# Recognition of a Fungal TIR Domain by a Two-Helix Minibinder

The target is a TIR domain-containing protein from Dikarya; TIR domains are best known from immune signalling. The binder is a 63-residue minibinder that meets it with two helices.

Target sequence: MSAPKGPFRLVTVNTAPDRARRLIGRVVEALKDRYTIIHEANCETIEEVGPKVEALMPDVLVGIPVVLSPFSASMWTDEQAHLIHSIARGIKPDIKTHAIPEGLQVERGPDAIVDYLCEKVPPLLDA
Starting binder sequence: PPDDEEEAAEMERLIAAFLAQLAWFQKRLGRMSPEQRENLGEAMRILRRMLRAYFRAQRRRRQ

Every structure here is modelled, and every verdict on binding comes from a score calculated on the predicted interface, not from an experiment.

The target site combines helical residues with loops. Ile46, Glu47, Gly50, Pro51 and Glu54 form one helical patch; Trp76, Glu79, His82, Leu83, Ser86, Ile87 and Gly90 are also helical. Loop residues Leu68 to Phe71 and Pro93 complete the site. It is largely nonpolar, with acidic residues at its margins. In the starting design, binder helix 1 lays Trp24 over Gly50, Pro51, Glu54 and Ile91, while Arg28 pairs with Glu54. Helix 2 sets Ile46 and Leu47 against Leu83, and its Arg49 forms a salt bridge with target Glu79. This design is the first incumbent.

## 1. Arg49Trp with Ala53Ile

Both edits lie on binder helix 2. Arg49 holds a salt bridge with target Glu79, and Ala53 makes marginal contact with target Trp76. The candidate exchanges a charged residue for an aromatic one and a small residue for a larger one.

Affinity for the target, compared with the incumbent, is predicted to be far lower, so the incumbent stays. The model places neither new side chain reliably. Loss of the positive charge facing Glu79 is a likely contributor, but the edits are not separated.

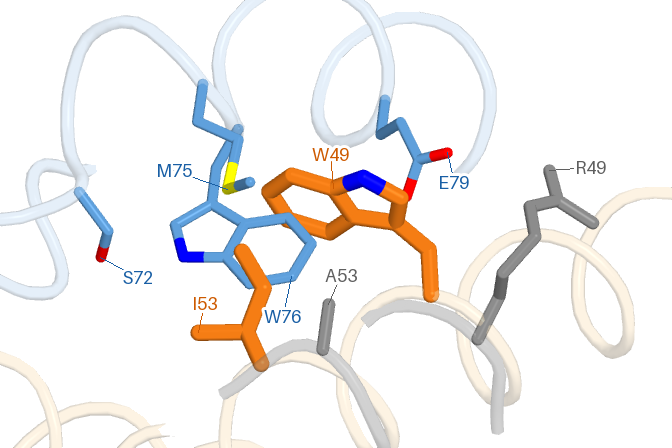
Arg49Trp and Ala53Ile laid onto the earlier design's pose, with the old side chains in gray, the new ones in orange and target residues Ser72, Met75, Trp76 and Glu79 in blue. Throughout, dashed lines are the polar contacts of just the one model drawn; the discussion ignores those that don't recur across predictions.

## 2. Glu10Leu with Glu42Leu

Glu10, on binder helix 1, hydrogen-bonds to the backbone of target Ser69 and lies against that residue. Glu42, on helix 2, rests on target His82 and Ser86. Both acids become leucine.

If we introduce this pair, what we should see, according to the prediction, is much looser binding. The incumbent is retained. Neither leucine has a dependable position in the model. Leucine cannot replace the hydrogen bond of Glu10, which may explain part of the loss; the share of each edit is unknown.

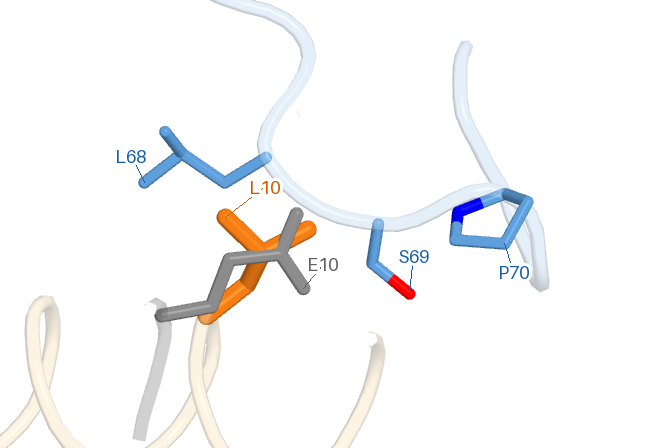
Glu10Leu beside target residues Leu68, Ser69 and Pro70.

## 3. Met50Val

Met50, on binder helix 2, covers parts of target Trp76 and Glu79 with a long, flexible, nonpolar side chain. Valine is also nonpolar, but shorter.

Met50Val is predicted to weaken binding severely, and the incumbent is unchanged. The model offers no trustworthy placement for Val50. The shorter side chain probably covers less of the surface around Trp76.

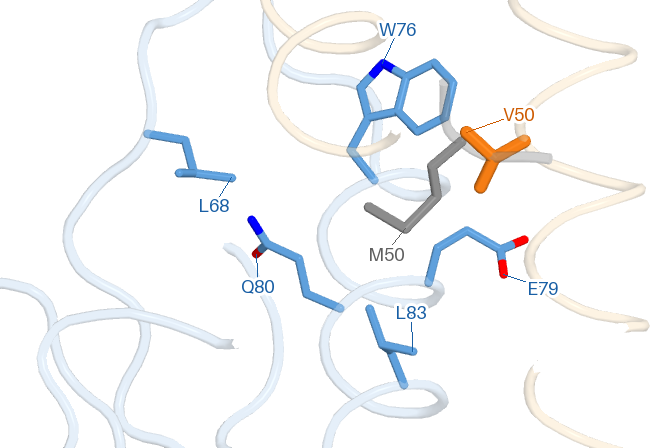
Met50Val beside target residues Leu68, Trp76, Glu79, Gln80 and Leu83.

## 4. Glu35Tyr

Glu35 sits on binder helix 2, where it lies against target Pro93. The edit replaces a charged side chain with a larger aromatic one.

With Glu35Tyr, the binder appears, in the prediction, to hold the target far less tightly. The incumbent stands. Tyr35 is not confidently placed, so the contacts cannot settle the cause; the added bulk beside Pro93 is one possibility.

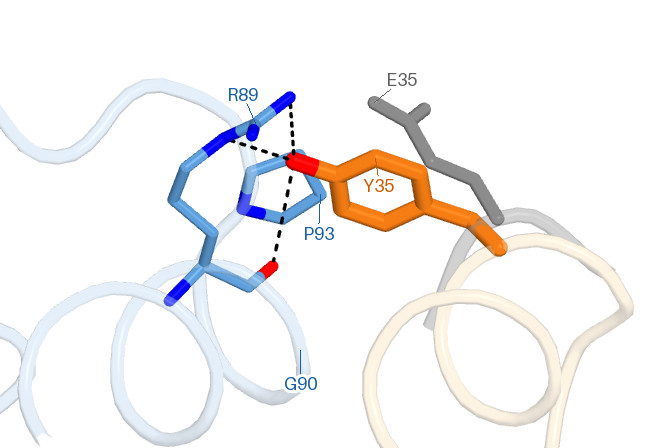
Glu35Tyr beside target residues Arg89, Gly90 and Pro93.

## 5. Leu40Ser

Leu40, on binder helix 2, rests on target Gly90, a residue with no side chain of its own. Serine is smaller and polar.

When assessed, Leu40Ser is predicted to outperform the incumbent by a large margin, and it becomes the new incumbent. Ser40 hydrogen-bonds to the backbone of Gly90. Elsewhere, binder Phe18 gains contact with target Ile46 and Leu83, and Gln21 reaches Glu47, while Glu42 gives up His82 and Ser86. The smaller side chain probably fits better beside Gly90.

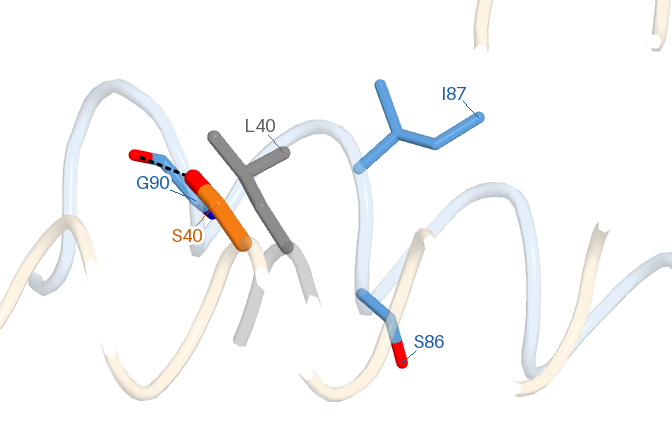
Leu40Ser beside target residues Ser86, Ile87 and Gly90.

## 6. Gln36Glu with Arg49Tyr

On binder helix 2, Gln36 hydrogen-bonds to the backbone of target Ile91 and lies against Pro93. Arg49 retains its salt bridge with target Glu79. One edit introduces an acid; the other removes a base.

The double mutant should, by prediction, bind the target less avidly than the incumbent, which is kept. Glu36 makes only slight contact with Gly90, and Tyr49 finds no lasting partner. Binder Asn39 gains contact with Gly90. The lost salt bridge is a plausible cause, though the Gln36 edit may matter as much.

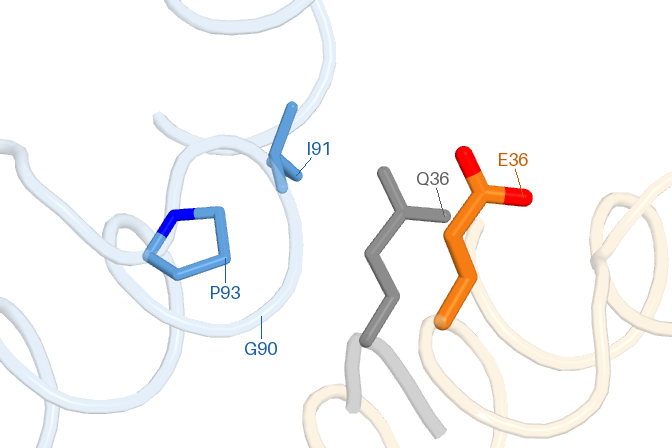
Gln36Glu beside target residues Gly90, Ile91 and Pro93.

## 7. Leu14Tyr

Leu14, on binder helix 1, has a marginal contact with target Leu68 in the loop region. Tyrosine is larger and aromatic, with a polar hydroxyl.

The predicted affinity of this variant is similar to the incumbent's, and the edit is not carried forward. Tyr14 now rests more fully against Leu68. The extra contact probably contributes little at this spot.

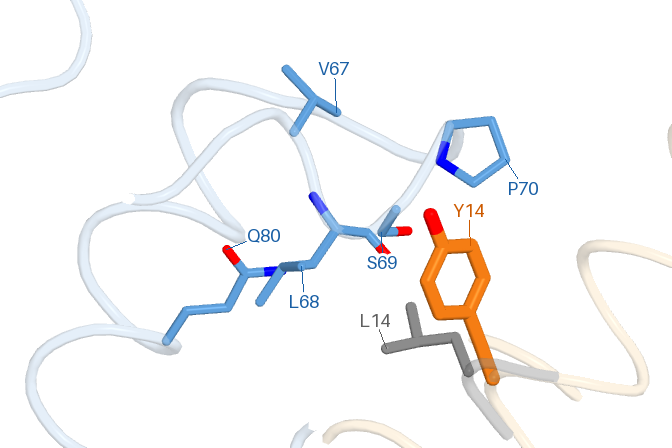
Leu14Tyr beside target residues Val67, Leu68, Ser69, Pro70 and Gln80.

## 8. Ala43Leu with Ala57Val

Both alanines belong to binder helix 2. Ala43 touches target Ser86 and Ile87; Ala57 touches target Phe71. Each becomes a larger nonpolar residue.

If we introduce both, the prediction is for much looser binding, and the incumbent remains. Neither new side chain settles into a credible position. Added bulk may crowd a close contact, but the result does not show at which of the two sites.

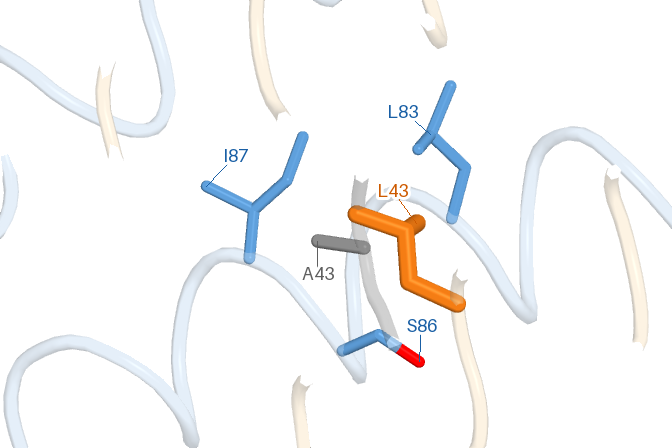
Ala43Leu beside target residues Leu83, Ser86 and Ile87.

## 9. Gln21Ile

Gln21, on binder helix 1, lies against target Glu47 and Ile87 and hydrogen-bonds to the backbone of Gly50. Isoleucine is nonpolar and cannot make that hydrogen bond with its side chain.

Gln21Ile is predicted to improve binding, and the edit joins Leu40Ser in the new incumbent. Ile21 keeps Glu47 and Ile87 and adds target Ile46. Binder Glu7 gains Phe71, whereas Ala20 loses Glu47. Nonpolar contact with the two target isoleucines plausibly outweighs the missing hydrogen bond.

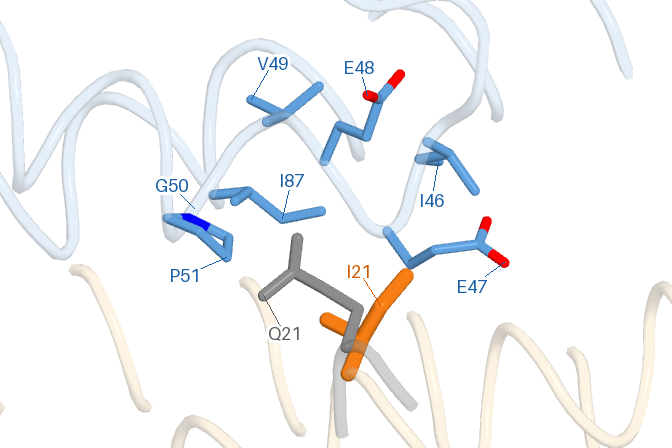
Gln21Ile beside target residues Ile46, Glu47, Glu48, Val49, Gly50, Pro51 and Ile87.

## 10. Phe25Tyr

Phe25, on binder helix 1, rests on target Ile87. Tyrosine preserves the aromatic ring and adds a hydroxyl.

With Phe25Tyr, the binder appears, by prediction, to grip the target far less tightly, so the incumbent is unchanged. Tyr25 only grazes Ser86 and Ile87, although binder Gln36 gains Gly90. The likely difficulty is a polar group brought to a nonpolar contact.

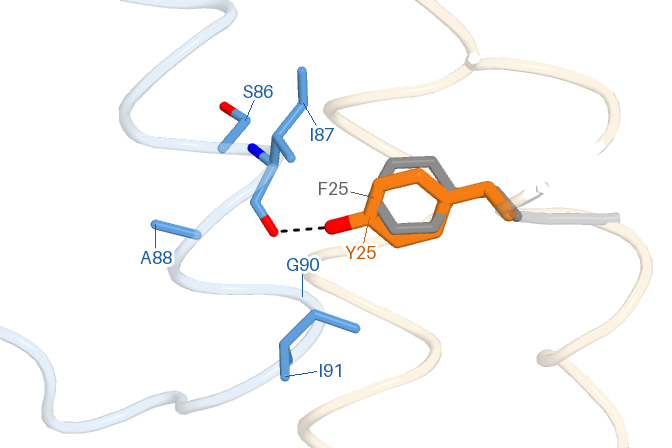
Phe25Tyr beside target residues Ser86, Ile87, Ala88, Gly90 and Ile91.

## 11. Leu22Arg with Ser40Ala

Leu22, on binder helix 1, has no steady contact with the target. Ser40, on helix 2, hydrogen-bonds to the backbone of target Gly90. The candidate adds a positive charge at one site and removes a hydroxyl at the other.

Assessed together, the edits are predicted to perform about like the incumbent, and neither is adopted. Arg22 also finds no partner, and Ala40 makes slight contact with Ser86 and Gly90. Binder Glu35 gains a salt bridge with target Arg89, while Asn39 loses its hydrogen bond to that residue's backbone. Such gains and losses may offset one another.

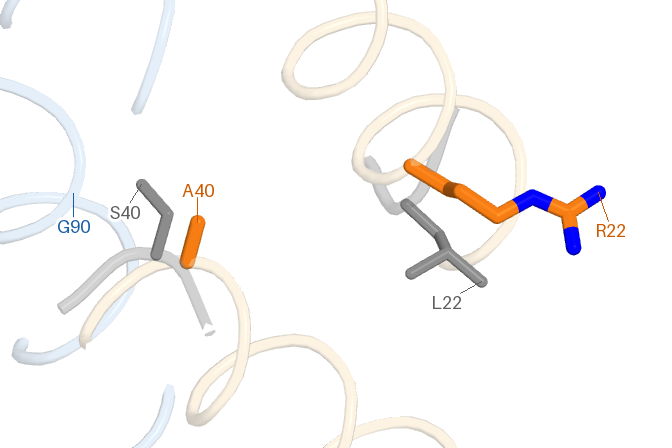
Ser40Ala and Leu22Arg, with target residue Gly90.

## 12. Leu14Tyr with Ala20Arg

Both edits are on binder helix 1. In the present incumbent Leu14 lies against target Leu68, and Ala20 has no steady contact. Arginine brings length and positive charge to position 20.

The double mutant should, in the prediction, bind about as the incumbent does, and the incumbent is kept. Arg20 forms a salt bridge with target Glu47, but Tyr14 touches Leu68 only lightly and Ile21 loses Ile87. The new charge pair may be offset by the weaker nonpolar contacts.

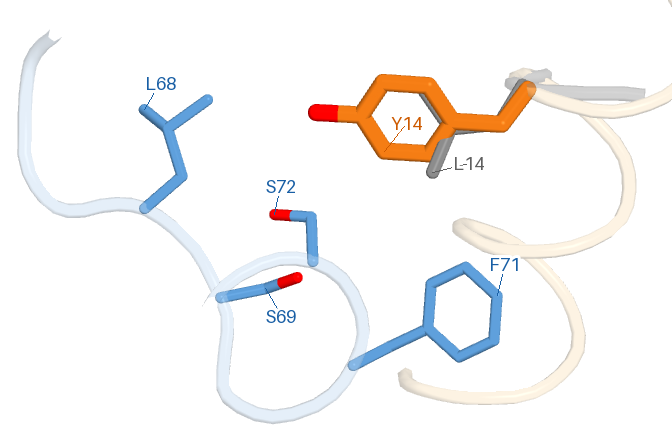
Leu14Tyr beside target residues Leu68, Ser69, Phe71 and Ser72.

## 13. Arg61Lys

Arg61 lies near the end of binder helix 2 and has no steady contact with the target. Lysine retains the positive charge.

Predicted affinity is about the same as the incumbent's, and the edit is set aside. Lys61 has no steady contact either, which fits a conservative change outside the main interface.

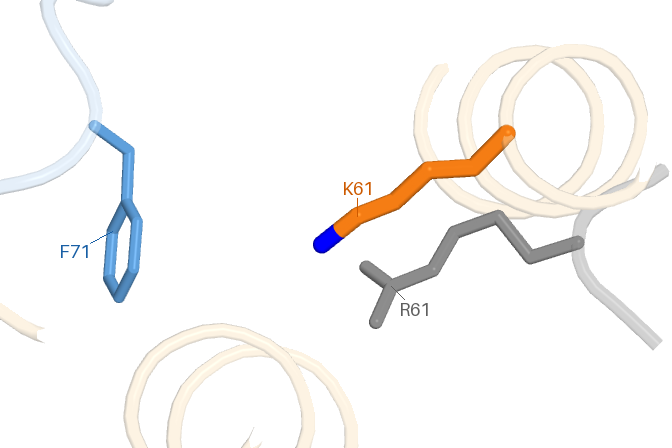
Arg61Lys, with target residue Phe71.

## 14. Ala20Arg

This candidate makes the position 20 edit alone. Ala20, on binder helix 1, has no steady target contact.

If we introduce Ala20Arg, the prediction is for essentially steady binding, and the incumbent holds. Arg20 again forms a salt bridge with target Glu47. An exposed charge pair may gain little, because both partners must give up water.

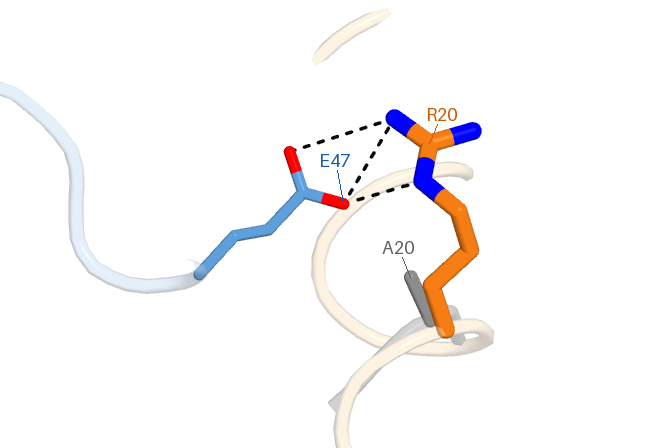
Ala20Arg beside target residue Glu47.

## 15. Pro1Asp with Ser40Ala

Pro1, in the loop at the start of the binder, has no steady target contact. Ser40 hydrogen-bonds to the backbone of target Gly90. Aspartate adds a negative charge; alanine removes a hydroxyl.

This pair is predicted to improve binding, and both edits enter the new incumbent. Asp1 still has no target contact, and Ala40 only skims Ser86 and Gly90. Binder Gln36 gains Gly90, and Glu42 gains His82 and Ser86; Glu7 loses Phe71, and Arg28 loses its packing against Glu54. The contacts do not reveal which edit helps.

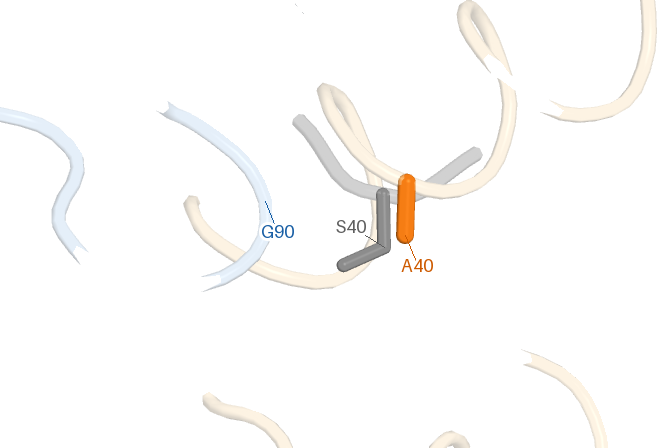
Ser40Ala beside target residue Gly90.

## 16. Leu51Ile

Leu51, on binder helix 2, has no steady contact with the target. Isoleucine is equally nonpolar and similar in size.

With Leu51Ile, the binder appears, by prediction, to hold the target about as tightly as the incumbent, which stays in place. Ile51 also lacks target contact. Binder Met50 gains Gln80, yet Tyr54 loses its contacts with Leu68 and Ser69; the contacts do not explain why the prediction barely moves.

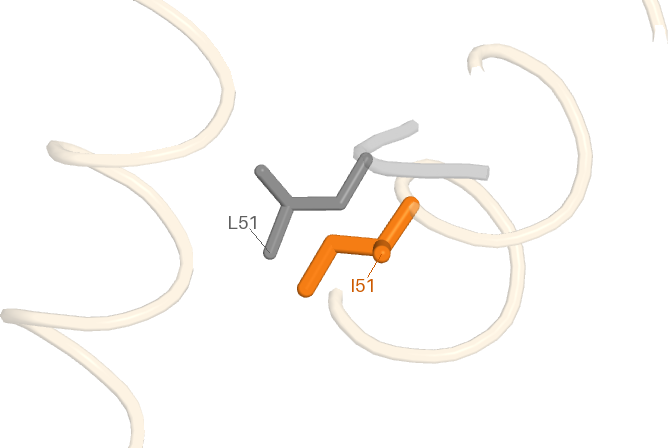
Leu51Ile, with no target residue close enough to be drawn.

## The final design

The best design overall is the candidate from section 15. It carries Pro1Asp, Gln21Ile and, at position 40, alanine in place of the original leucine. It is predicted to bind far better than the starting design.

Final binder sequence: DPDDEEEAAEMERLIAAFLAILAWFQKRLGRMSPEQRENAGEAMRILRRMLRAYFRAQRRRRQ

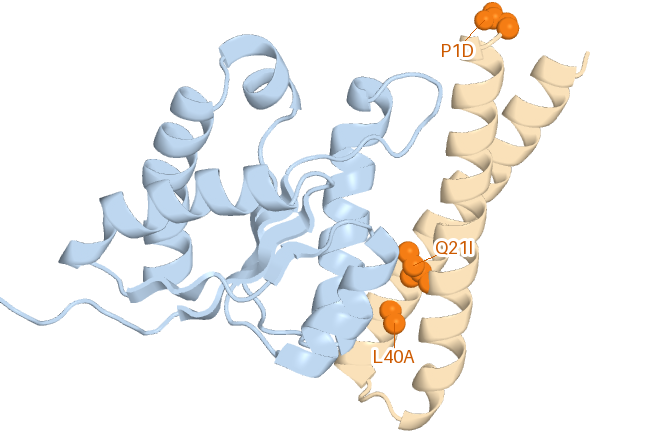
The whole final complex, with the target in pale blue, the binder in pale orange and the side chains that differ from the start as orange spheres.

## What this target wants from a binder

The predictions favor a nonpolar core on helix 1. Position 21 does better with isoleucine than glutamine against target Ile46 and Ile87, and position 25 favors phenylalanine over tyrosine. Trp24 spans Gly50, Pro51, Glu54 and Ile91 in the final model, but it is never varied.

On helix 2, position 40 favors a small side chain beside Gly90: serine far surpasses leucine, and alanine holds up in both pairings despite losing the hydrogen bond. Position 50 favors methionine's reach over valine near Trp76. Glutamate is preferred to tyrosine at position 35. Larger residues at 43 and 57 are best avoided together, though their separate effects are unknown.

Arg49 merits keeping opposite Glu79, since both candidates that replace it are predicted to do worse, each alongside another edit. The same caution applies to Glu10, Glu42 and Gln36. A new salt bridge is no guarantee of a gain: Arg20 reaches Glu47 without a clear predicted benefit. Position 14 accepts leucine or tyrosine, and the conservative swaps at 51 and 61 change little.